The target is a YbaB/EbfC family DNA-binding protein from Clostridia, and the chain shown may be only one domain of it. The binder is a minibinder built from three helices.

Target sequence: MFISMGKLGQQLEELQVDAIKIKVRVVKADSAVELVLNGLQQVQEISFGRGAAALWNKGELAAVIKEAFNEGVLESRRLLRDEVTRKTGITLPHVPGLF

Starting design: SEEEEEEEEEEEIERAGRSIVEQAKEKVEEAKESGDKDKAKFILKLAILIIVLMMVPAGNSEELAELYDELVELLEELEDQ

In silico complex, binder last:
């Protein structure tokens, strides 16, 4: 929690509660890599399926994981922005490095 | 150059901040007109939080600080009604 109790603390807590309920599933390489993140970009699950060992042997597994994580972060941010817009009517413009 | 890139990013963030405040004011007035004072306060508190978060990448932006103060003043006025 970056903001203490006060005018903003309860608002942040309410947003965090809603954000935790958002789920993002990213599936890569025919389920060789799957990630589940929530709206706060907390990783809930990482799983490796058939084909993950082959990716490792080819030296490709790390790249697939990186791609899956970055995709999950972007989608998680998008869904959180949508939730803010639903609650406020405010369309959030793109902010480099943040959302 | 690095300095030019940082100035462009700060300007984009400040433009975003102005847009957020303009939209918040509009939505606050709509909520007030419909008699939903709680929604108006909710909108202002979320807008303030967003501006505070934007200060992180923008550094010491005087414009974001002014936008923050503007929103806080509006919230205080609404709470006094």
């Amino acid at each position: 929690m970056f903001i203490s109790m006060g005018k903003l603390g309860q608002q942040l807590e309410e947003l965090q509660v809603d954000a935790i309920k958002i789920k993002v599933r990213v599936v890569k390489a025919d389920s060789a890599v799957e990630l589940v993140l929530n709206g706060l970009q907390q990783v809930q699950e990482i799983s490796f399926g058939r084909g993950a060992a082959a990716l490792w042997n080819k030296g490709e597994l790390a790249a697939v994981i990186k791609e899956a994580f970055n995709e999950g972060v972007l989608e998680s941010r998008r869904l959180l922005r949508d939730e803010v817009t639903r609650k406020t009517g405010i369309t959030l413009p793109h902010v480099p490095g943040l959302f | 150059s690095e300095e030019e890139e940082e100035e462009e990013e700060e300007e984009e963030i400040e433009r975003a901040g102005r847009s957020i405040v303009e939209q918040a004011k509009e939505k606050v007035e709509e909520a007030k007109e419909s008699g939903d004072k709680d929604k108006a306060k909710f909108i202002l508190k979320l807008a303030i939080l967003i501006i505070v978060l934007m200060m992180v990448p923008a550094g010491n932006s005087e414009e974001l600080a002014e936008l923050y103060d503007e929103l806080v003043e509006l919230l205080e006025e609404l709470e006094d009604q």

In the starting design, helices 1 and 2 do most of the work. On helix 1, A16 and I20 rest against the target's loop residues L92 and P93, Q23 covers I90 and T91 and hydrogen-bonds through its side chain to the backbone of T91, and K27 lies over G89. On helix 2, F42, I43, K45 and L46 meet Q11, K87 and T88, while I48 and L49 reach the greasy L8 and L12 on a target helix. Further along, M54 covers V95 and P57 covers L98. The structures here are computer predictions, and the verdicts on binding are scored from them, not measured in a laboratory. Each variant is compared with the incumbent, the best design so far, which at first is the starting design.

The first variant changes I to V at position 48, on helix 2, and E to S at position 76, on helix 3. After these substitutions, is predicted binding to the target going down?
Result: Yes, it is predicted to go down, so the incumbent stays. I48 covers the target's L8, and E76 has no steady target contact. The variant's modelled pose is too uncertain to show new contacts. Valine is smaller than isoleucine, so it may cover L8 less well, though the pair is not separated.

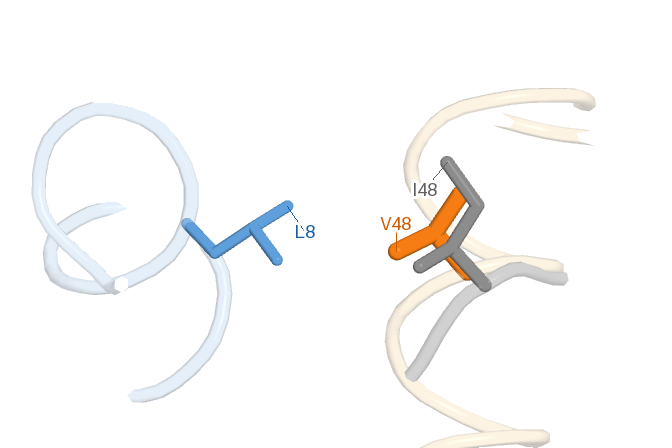
Close-up of I48V near the target's L8, with the old side chain gray, the new one orange and the target's residues blue. Here and below, any dashes link polar atoms that lie close in one sampled model; the discussion ignores those that don't recur across predictions.

Next come Q to N at position 23, on helix 1, and P to I at position 57, on helix 2. Is the binder expected to attach to the target better than before?
Result: No, it is expected to attach less well, and the incumbent stays. Q23 holds I90 and T91 and bonds to the T91 backbone, while P57 rests on L98. The new pose is not reliable enough to say what replaces these contacts. Asparagine is shorter than glutamine, so it may not keep that bond, but P57I could also matter.

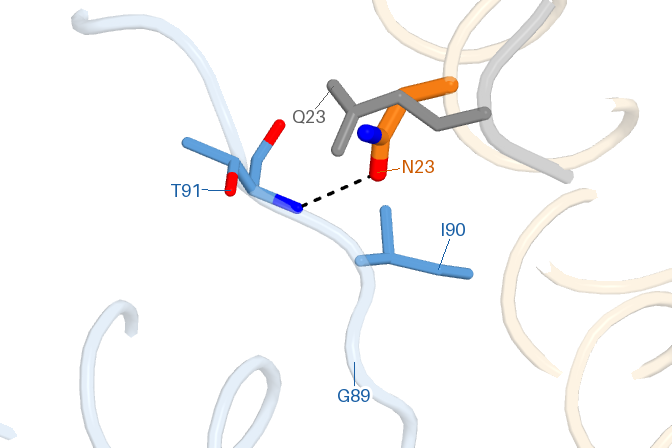
Close-up of Q23N beside the target's G89, I90 and T91.

This variant joins K to N at position 39 with I to V at position 48, both on helix 2. In which direction does predicted binding move?
Result: Downward; binding is predicted to deteriorate, and the incumbent is kept. K39 only lightly meets K87, while I48 again covers L8. The variant's contacts cannot be read with confidence. The smaller valine may again leave L8 less covered, although K39N changes at the same time.

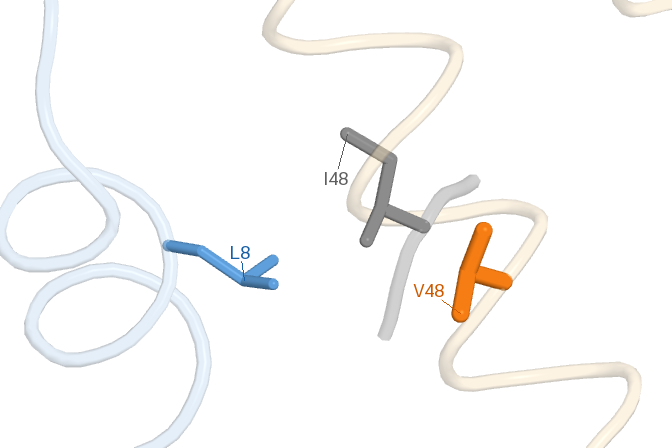
Close-up of I48V at the target's L8.

Now E becomes M at position 12, on helix 1, and L becomes A at position 53, on helix 2. Is this version predicted to be a better binder than the incumbent?
Result: Yes, it is the better predicted binder, and both substitutions carry forward. E12 has slight contact with H94 and P96, whereas M12 sits firmly on P96. A53 keeps a light touch on L98 and adds one on I3. Nearby, F42, K45 and L46 move from Q11 or T88 alone to include L15, while I48 loses L8. Methionine's greasy side chain may suit P96 better than a charged one, but the two substitutions are not tested apart.

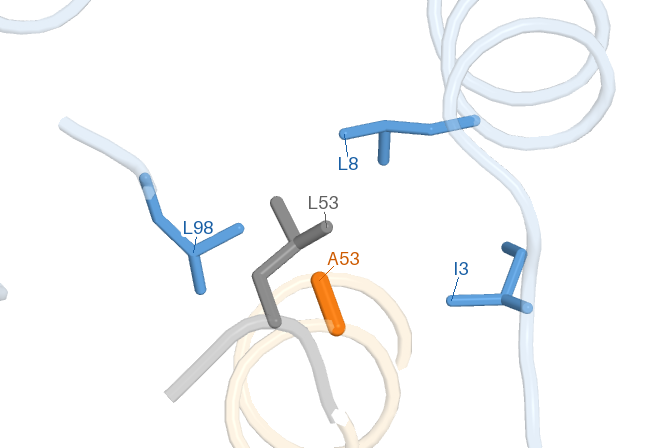
Close-up of L53A near the target's I3, L8 and L98.

On the new incumbent, I changes to L at position 43 and A to F at position 53, both on helix 2, with V to Y at position 72 on helix 3. Would this variant be predicted to outcompete the incumbent for the target?
Result: No, it plausibly loses, and by a large predicted margin; the incumbent stays. I43 rests on T88, A53 lightly meets I3 and L98, and V72 has no steady contact. No trustworthy pose shows what the new side chains do. Phenylalanine is much bulkier than alanine and may crowd position 53, but the blame cannot be assigned.

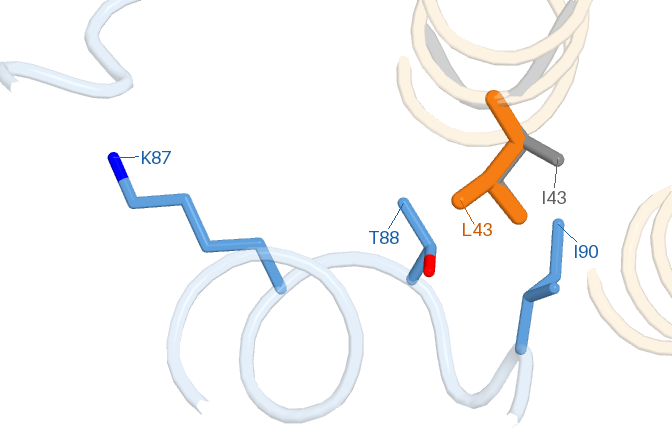
Close-up of I43L near the target's K87, T88 and I90, with the variant laid onto the earlier design's pose.

Here L becomes I at position 49 and A becomes M at position 53, both on helix 2. Do these substitutions make the binder stickier to the target, as predicted?
Result: No, it is predicted to be less sticky, so neither is kept. I49 still covers L8, Q11 and L12 and even adds L15, but M53 touches only L98, and lightly. Elsewhere V52 loses M1 and M54 loses V95. Those lost greasy contacts may explain the drop, though neither substitution is isolated.

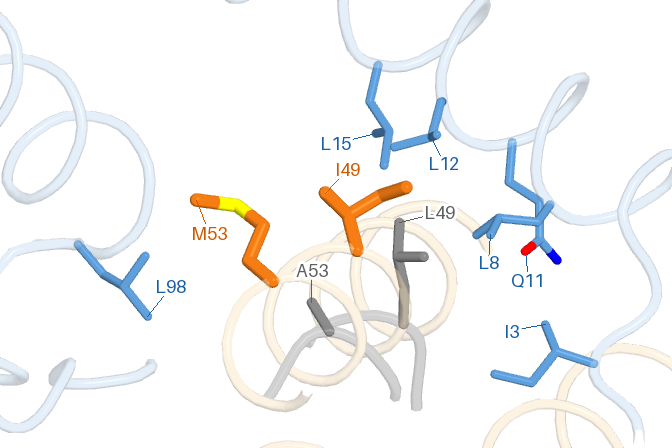
Close-up of L49I and A53M with the target's I3, L8, Q11, L12, L15 and L98.

The next pair is E to A at position 9, on helix 1, and L to R at position 49, on helix 2. Is predicted binding going down?
Result: No, it is predicted to stay about level, and the incumbent remains. A9 gives up a faint contact with P96. L49 covers L8, Q11 and L12; R49 instead meets Q11, E14 and L15 and forms salt bridges with the target's E14 and D18. The pose shifts: V52 gains L8 and Q11, and Y68 gains I3, while F42, K45 and L46 leave L15. Arginine's attraction to the acids may offset the lost greasy contact.

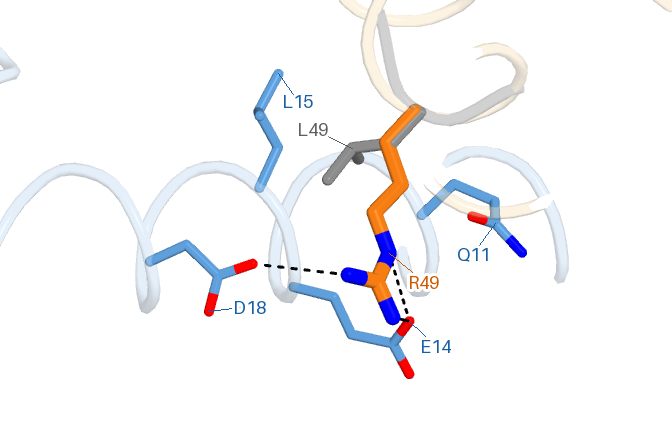
Close-up of L49R with the target's Q11, E14, L15 and D18, the old binder laid onto the new pose.

This variant carries A to M at position 24 on helix 1, M to V at position 54 on helix 2, and Y to F at position 68 on helix 3. Is it expected to attach better than the incumbent?
Result: No, it is expected to attach far less well, and the incumbent stays. A24 only skims I90, M54 covers V95, and Y68 has no steady contact. The new arrangement is too uncertain to interpret. Valine is shorter than methionine and may cover V95 less, but three changes arrive together.

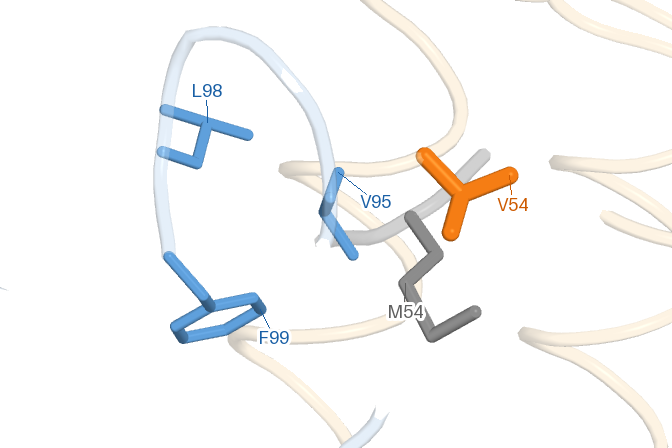
Close-up of M54V near the target's V95, L98 and F99.

Two helix 1 substitutions, A to Y at position 24 and K to Q at position 27, join Y to S at position 68 on helix 3. Which way does predicted binding go?
Result: Downward, with a large predicted loss; nothing is carried forward. A24 sits lightly by I90, K27 lies on G89, and Y68 lacks steady contact. The model offers no dependable pose for the replacements. Tyrosine is far bulkier than alanine and may fit poorly beside I90, but the other changes may contribute.

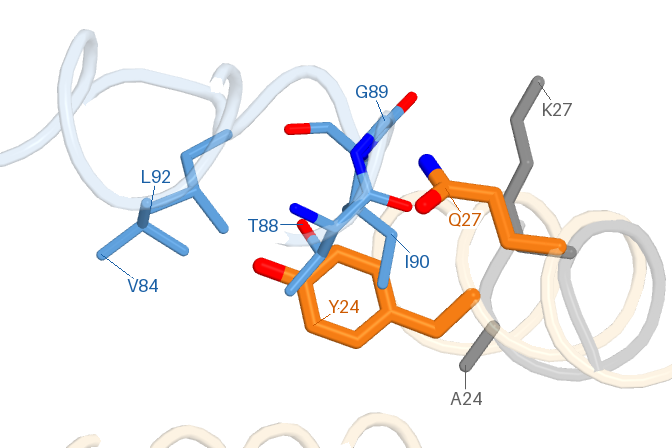
Close-up of K27Q and A24Y near the target's V84, T88, G89, I90 and L92, with the variant laid onto the earlier design's pose.

On helix 1, E becomes M at position 9, I becomes L at position 20 and Q becomes W at position 23; on helix 2, V becomes Y at position 52. Is this predicted to be a better binder than the incumbent?
Result: No, it is a much poorer predicted binder, and the incumbent holds. E9 faintly meets P96, I20 covers L92 and P93, Q23 holds I90 and T91 with its backbone bond, and V52 rests on M1. What follows is not clearly modelled. Tryptophan lacks glutamine's amide, so the bond to T91 may be lost, but four changes share the result.

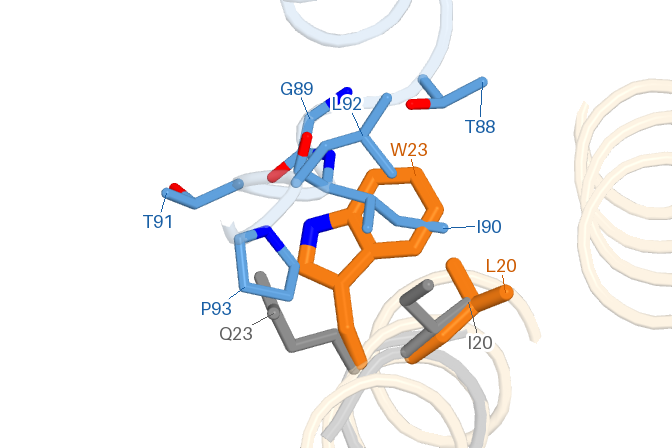
Close-up of Q23W and I20L near the target's T88, G89, I90, T91, L92 and P93, with the variant laid onto the earlier design's pose.

This one has Q to E at position 23, on helix 1, and I to Q at position 43, on helix 2. Would it be predicted to outcompete the incumbent?
Result: No, it plausibly loses by a wide predicted margin, and the incumbent stays. Q23 covers I90 and T91 and bonds to the T91 backbone; I43 covers T88. The replacements have no reliable modelled contacts. Glutamate brings a negative charge where a neutral amide works, which may weaken the hold, though I43Q is a second suspect.

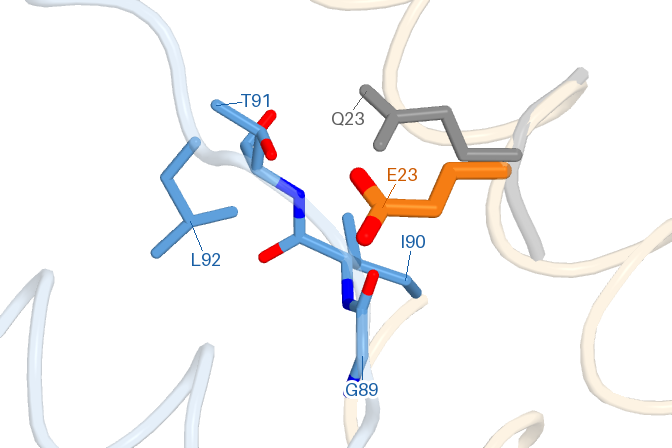
Close-up of Q23E near the target's G89, I90, T91 and L92, with the variant laid onto the earlier design's pose.

I changes to Q at position 13 on helix 1, while helix 2 takes I to F at position 43, L to A at position 49 and V to I at position 52. Is the binder predicted to be stickier?
Result: No, it is predicted to be far less sticky, and the incumbent is unchanged. I13 slightly touches V95, I43 covers T88, L49 covers L8, Q11 and L12, and V52 rests on M1. The variant's own contacts remain unclear. Glutamine puts a polar group where a greasy one nears V95, a possible cost among four changes.

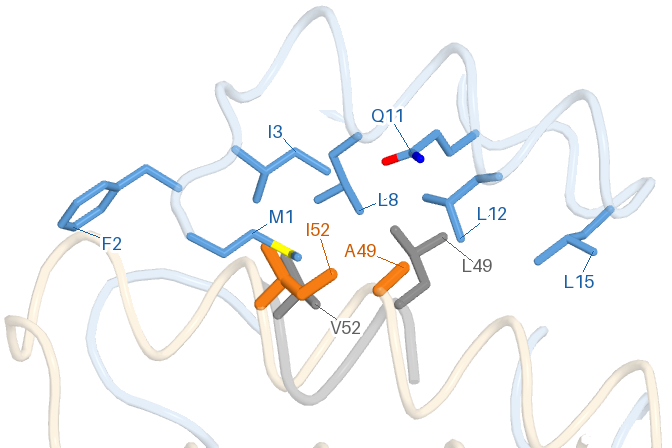
Close-up of L49A and V52I near the target's M1, F2, I3, L8, Q11, L12 and L15, with the variant laid onto the earlier design's pose.

Now K becomes R at position 27, on helix 1, with F to T at position 42 and L to A at position 49, on helix 2. Is predicted binding going down?
Result: No, it is predicted to go up, and all three substitutions enter the incumbent. R27 keeps K27's place on G89. F42 covers L15, K87 and T88, but T42 has no steady contact; A49 trades L8, Q11 and L12 for L15. The pose shifts, with K45 and L46 leaving L15 for E14, and L46 swapping V84 for K87. The smaller side chains at 42 and 49 may make room for this, but no single change earns the credit.

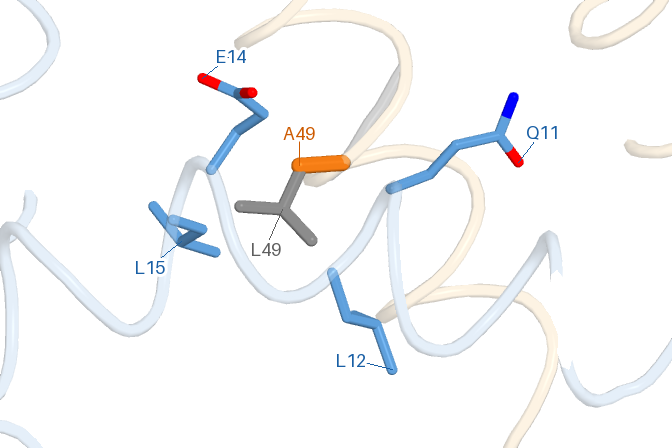
Close-up of L49A near the target's Q11, L12, E14 and L15, with the old binder laid onto the new pose.

From this incumbent, E becomes R at position 9, on helix 1, and L becomes I at position 46, on helix 2. Is the binder expected to attach better than before?
Result: No, it is expected to attach less well, and neither change is kept. E9 covers P96, but R9 merely brushes it. L46 covers E14, K87 and T88, while I46 keeps only T88. K45 also loses E14, and M55 and Y68 lose I3. The thinner contact fits the drop, without showing which substitution causes it.

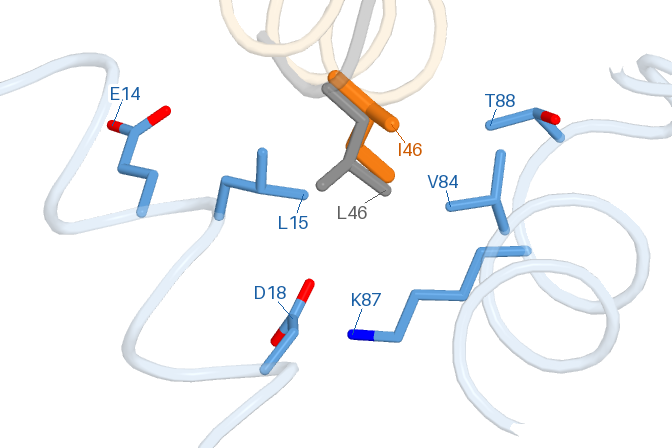
Close-up of L46I near the target's E14, L15, D18, V84, K87 and T88.

M becomes L at position 12 on helix 1, and helix 2 takes V to M at position 52, A to M at position 53 and M to S at position 54. In which direction does predicted binding move?
Result: Downward; it is predicted to deteriorate, and the incumbent stays. L12 weakens M12's hold on P96, M52 keeps L8 but loses L12, and M53 gains a firm contact with L12. M54 covers V95 and L98, while S54 has only light contact with L98 and F99. Serine is small and polar, so it may serve this greasy patch poorly, but the changes are mixed.

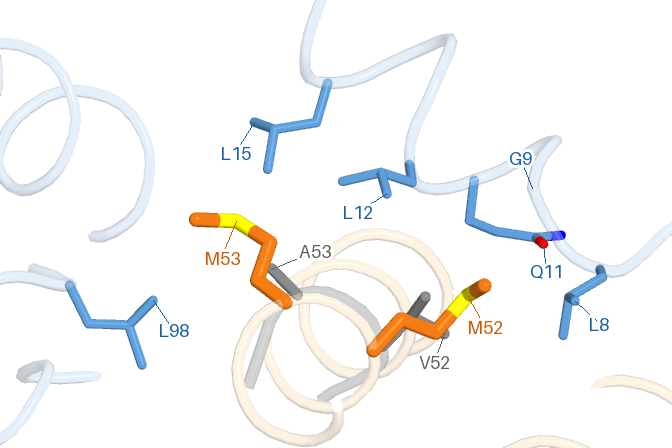
Close-up of V52M and A53M near the target's L8, G9, Q11, L12, L15 and L98.

This variant has Q to N at position 23 on helix 1, plus K to R at position 39, I to V at position 43 and A to L at position 53 on helix 2. Is it predicted to be a better binder than the incumbent?
Result: No, it is a far poorer predicted binder, and the incumbent remains. N23 keeps I90 but loses both T91 and the hydrogen bond to its backbone. R39 still only grazes K87, V43 stays on T88, and L53 gains a firmer contact with L12. Asparagine's shorter side chain may cost the T91 bond, although three other changes are present.

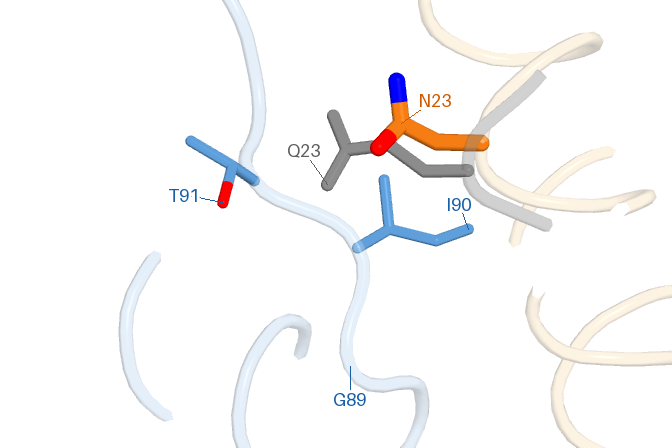
Close-up of Q23N near the target's G89, I90 and T91.

On helix 2, I becomes L at position 43 and M becomes Y at position 54. Would this variant be predicted to outcompete the incumbent?
Result: No, it plausibly loses, again by a large predicted margin, and neither change is kept. L43 stays on T88. M54 covers V95 and L98, while Y54 covers L98 and F99. M12 gains V95, but E9 loses P96, and K45 and L46 lose E14. These modest exchanges do not clearly explain so large a drop.

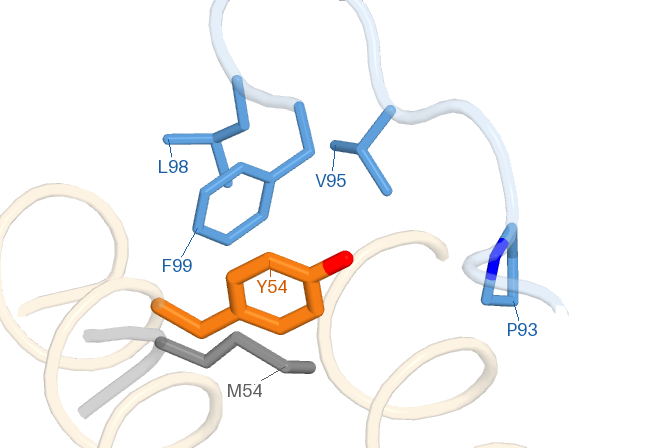
Close-up of M54Y near the target's P93, V95, L98 and F99.

Four substitutions fall on helix 2: K to E at position 45, L to I at position 46, A to M at position 53 and P to E at position 57. Do they make the binder stickier, as predicted?
Result: Yes, it is predicted to be stickier, and all four join the incumbent. E45 moves from E14 to Q11, though its charge still lies near the like charge of E14. I46 exchanges E14 for V84 while keeping K87 and T88. M53 turns light contact with L12 and L98 into firm contact, and E57 does the same at L98. I50 gains V84 and M54 gains F99, while E9 loses P96 and Y68 loses Q11. Methionine's longer greasy side chain may help at 53, but the credit stays shared.

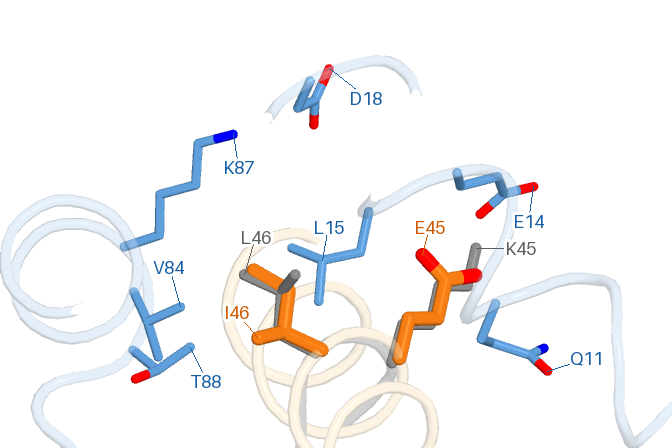
Close-up of L46I and K45E near the target's Q11, E14, L15, D18, V84, K87 and T88.

The last variant changes S to D at position 19, on helix 1, and E to M at position 76, on helix 3. Is predicted binding going down?
Result: No, it is predicted to stay about level, so the incumbent stays. S19 lightly meets P93, and D19 adds an equally light touch on T91. E76 forms a salt bridge with the target's K7 that M76 cannot form, since methionine has no charge. A49 gains L12, which may help offset that loss.

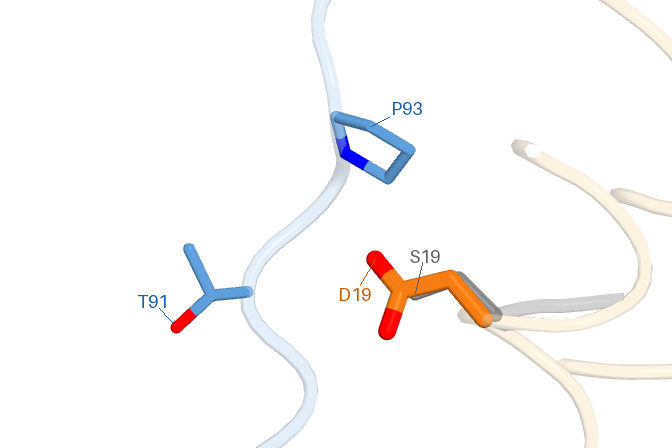
Close-up of S19D near the target's T91 and P93.

The best design overall is therefore the incumbent that carries the four helix 2 substitutions, and it is predicted to bind far better than the starting design.

Best design: SEEEEEEEEEEMIERAGRSIVEQAKERVEEAKESGDKDKAKTILEIAIAIIVMMMVEAGNSEELAELYDELVELLEELEDQ

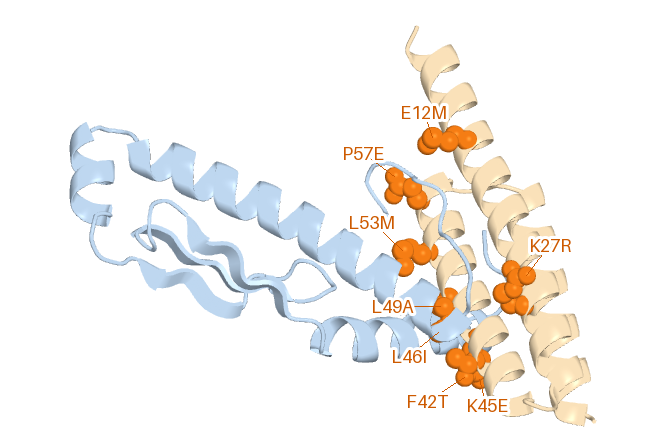
The whole final complex, with the target pale blue, the binder pale orange and the side chains that differ from the start shown as orange spheres.

What does this target want from a binder? The predictions favor a mostly greasy face on helices 1 and 2, set against the target's L8, L12, L92, P93, P96, L98 and F99. On helix 1, they favor methionine at 12 for P96, isoleucine at 20 for L92 and P93, and glutamine at 23 for I90 and the T91 backbone. Asparagine, glutamate and tryptophan at 23 all appear in losing variants. Arginine at 27 keeps the contact with G89, and bulky groups at 24 are best avoided.

On helix 2, isoleucine is the safer choice at 43 and 48, and valine at 52, since every replacement tried there comes with a predicted loss. Methionine at 54 is favored over valine, serine or tyrosine. Position 53 depends on its surroundings: methionine appears in both losing and winning variants, while phenylalanine and leucine appear only in losing ones. Alanine at 49 and isoleucine at 46 also win in one setting and lose in another. Glutamate at 45 and 57 belongs to the best design, but its own share is unknown, and at 45 it sits near the target's E14. Most of these substitutions are tested together, so each lesson is a lead to test alone, not a settled rule.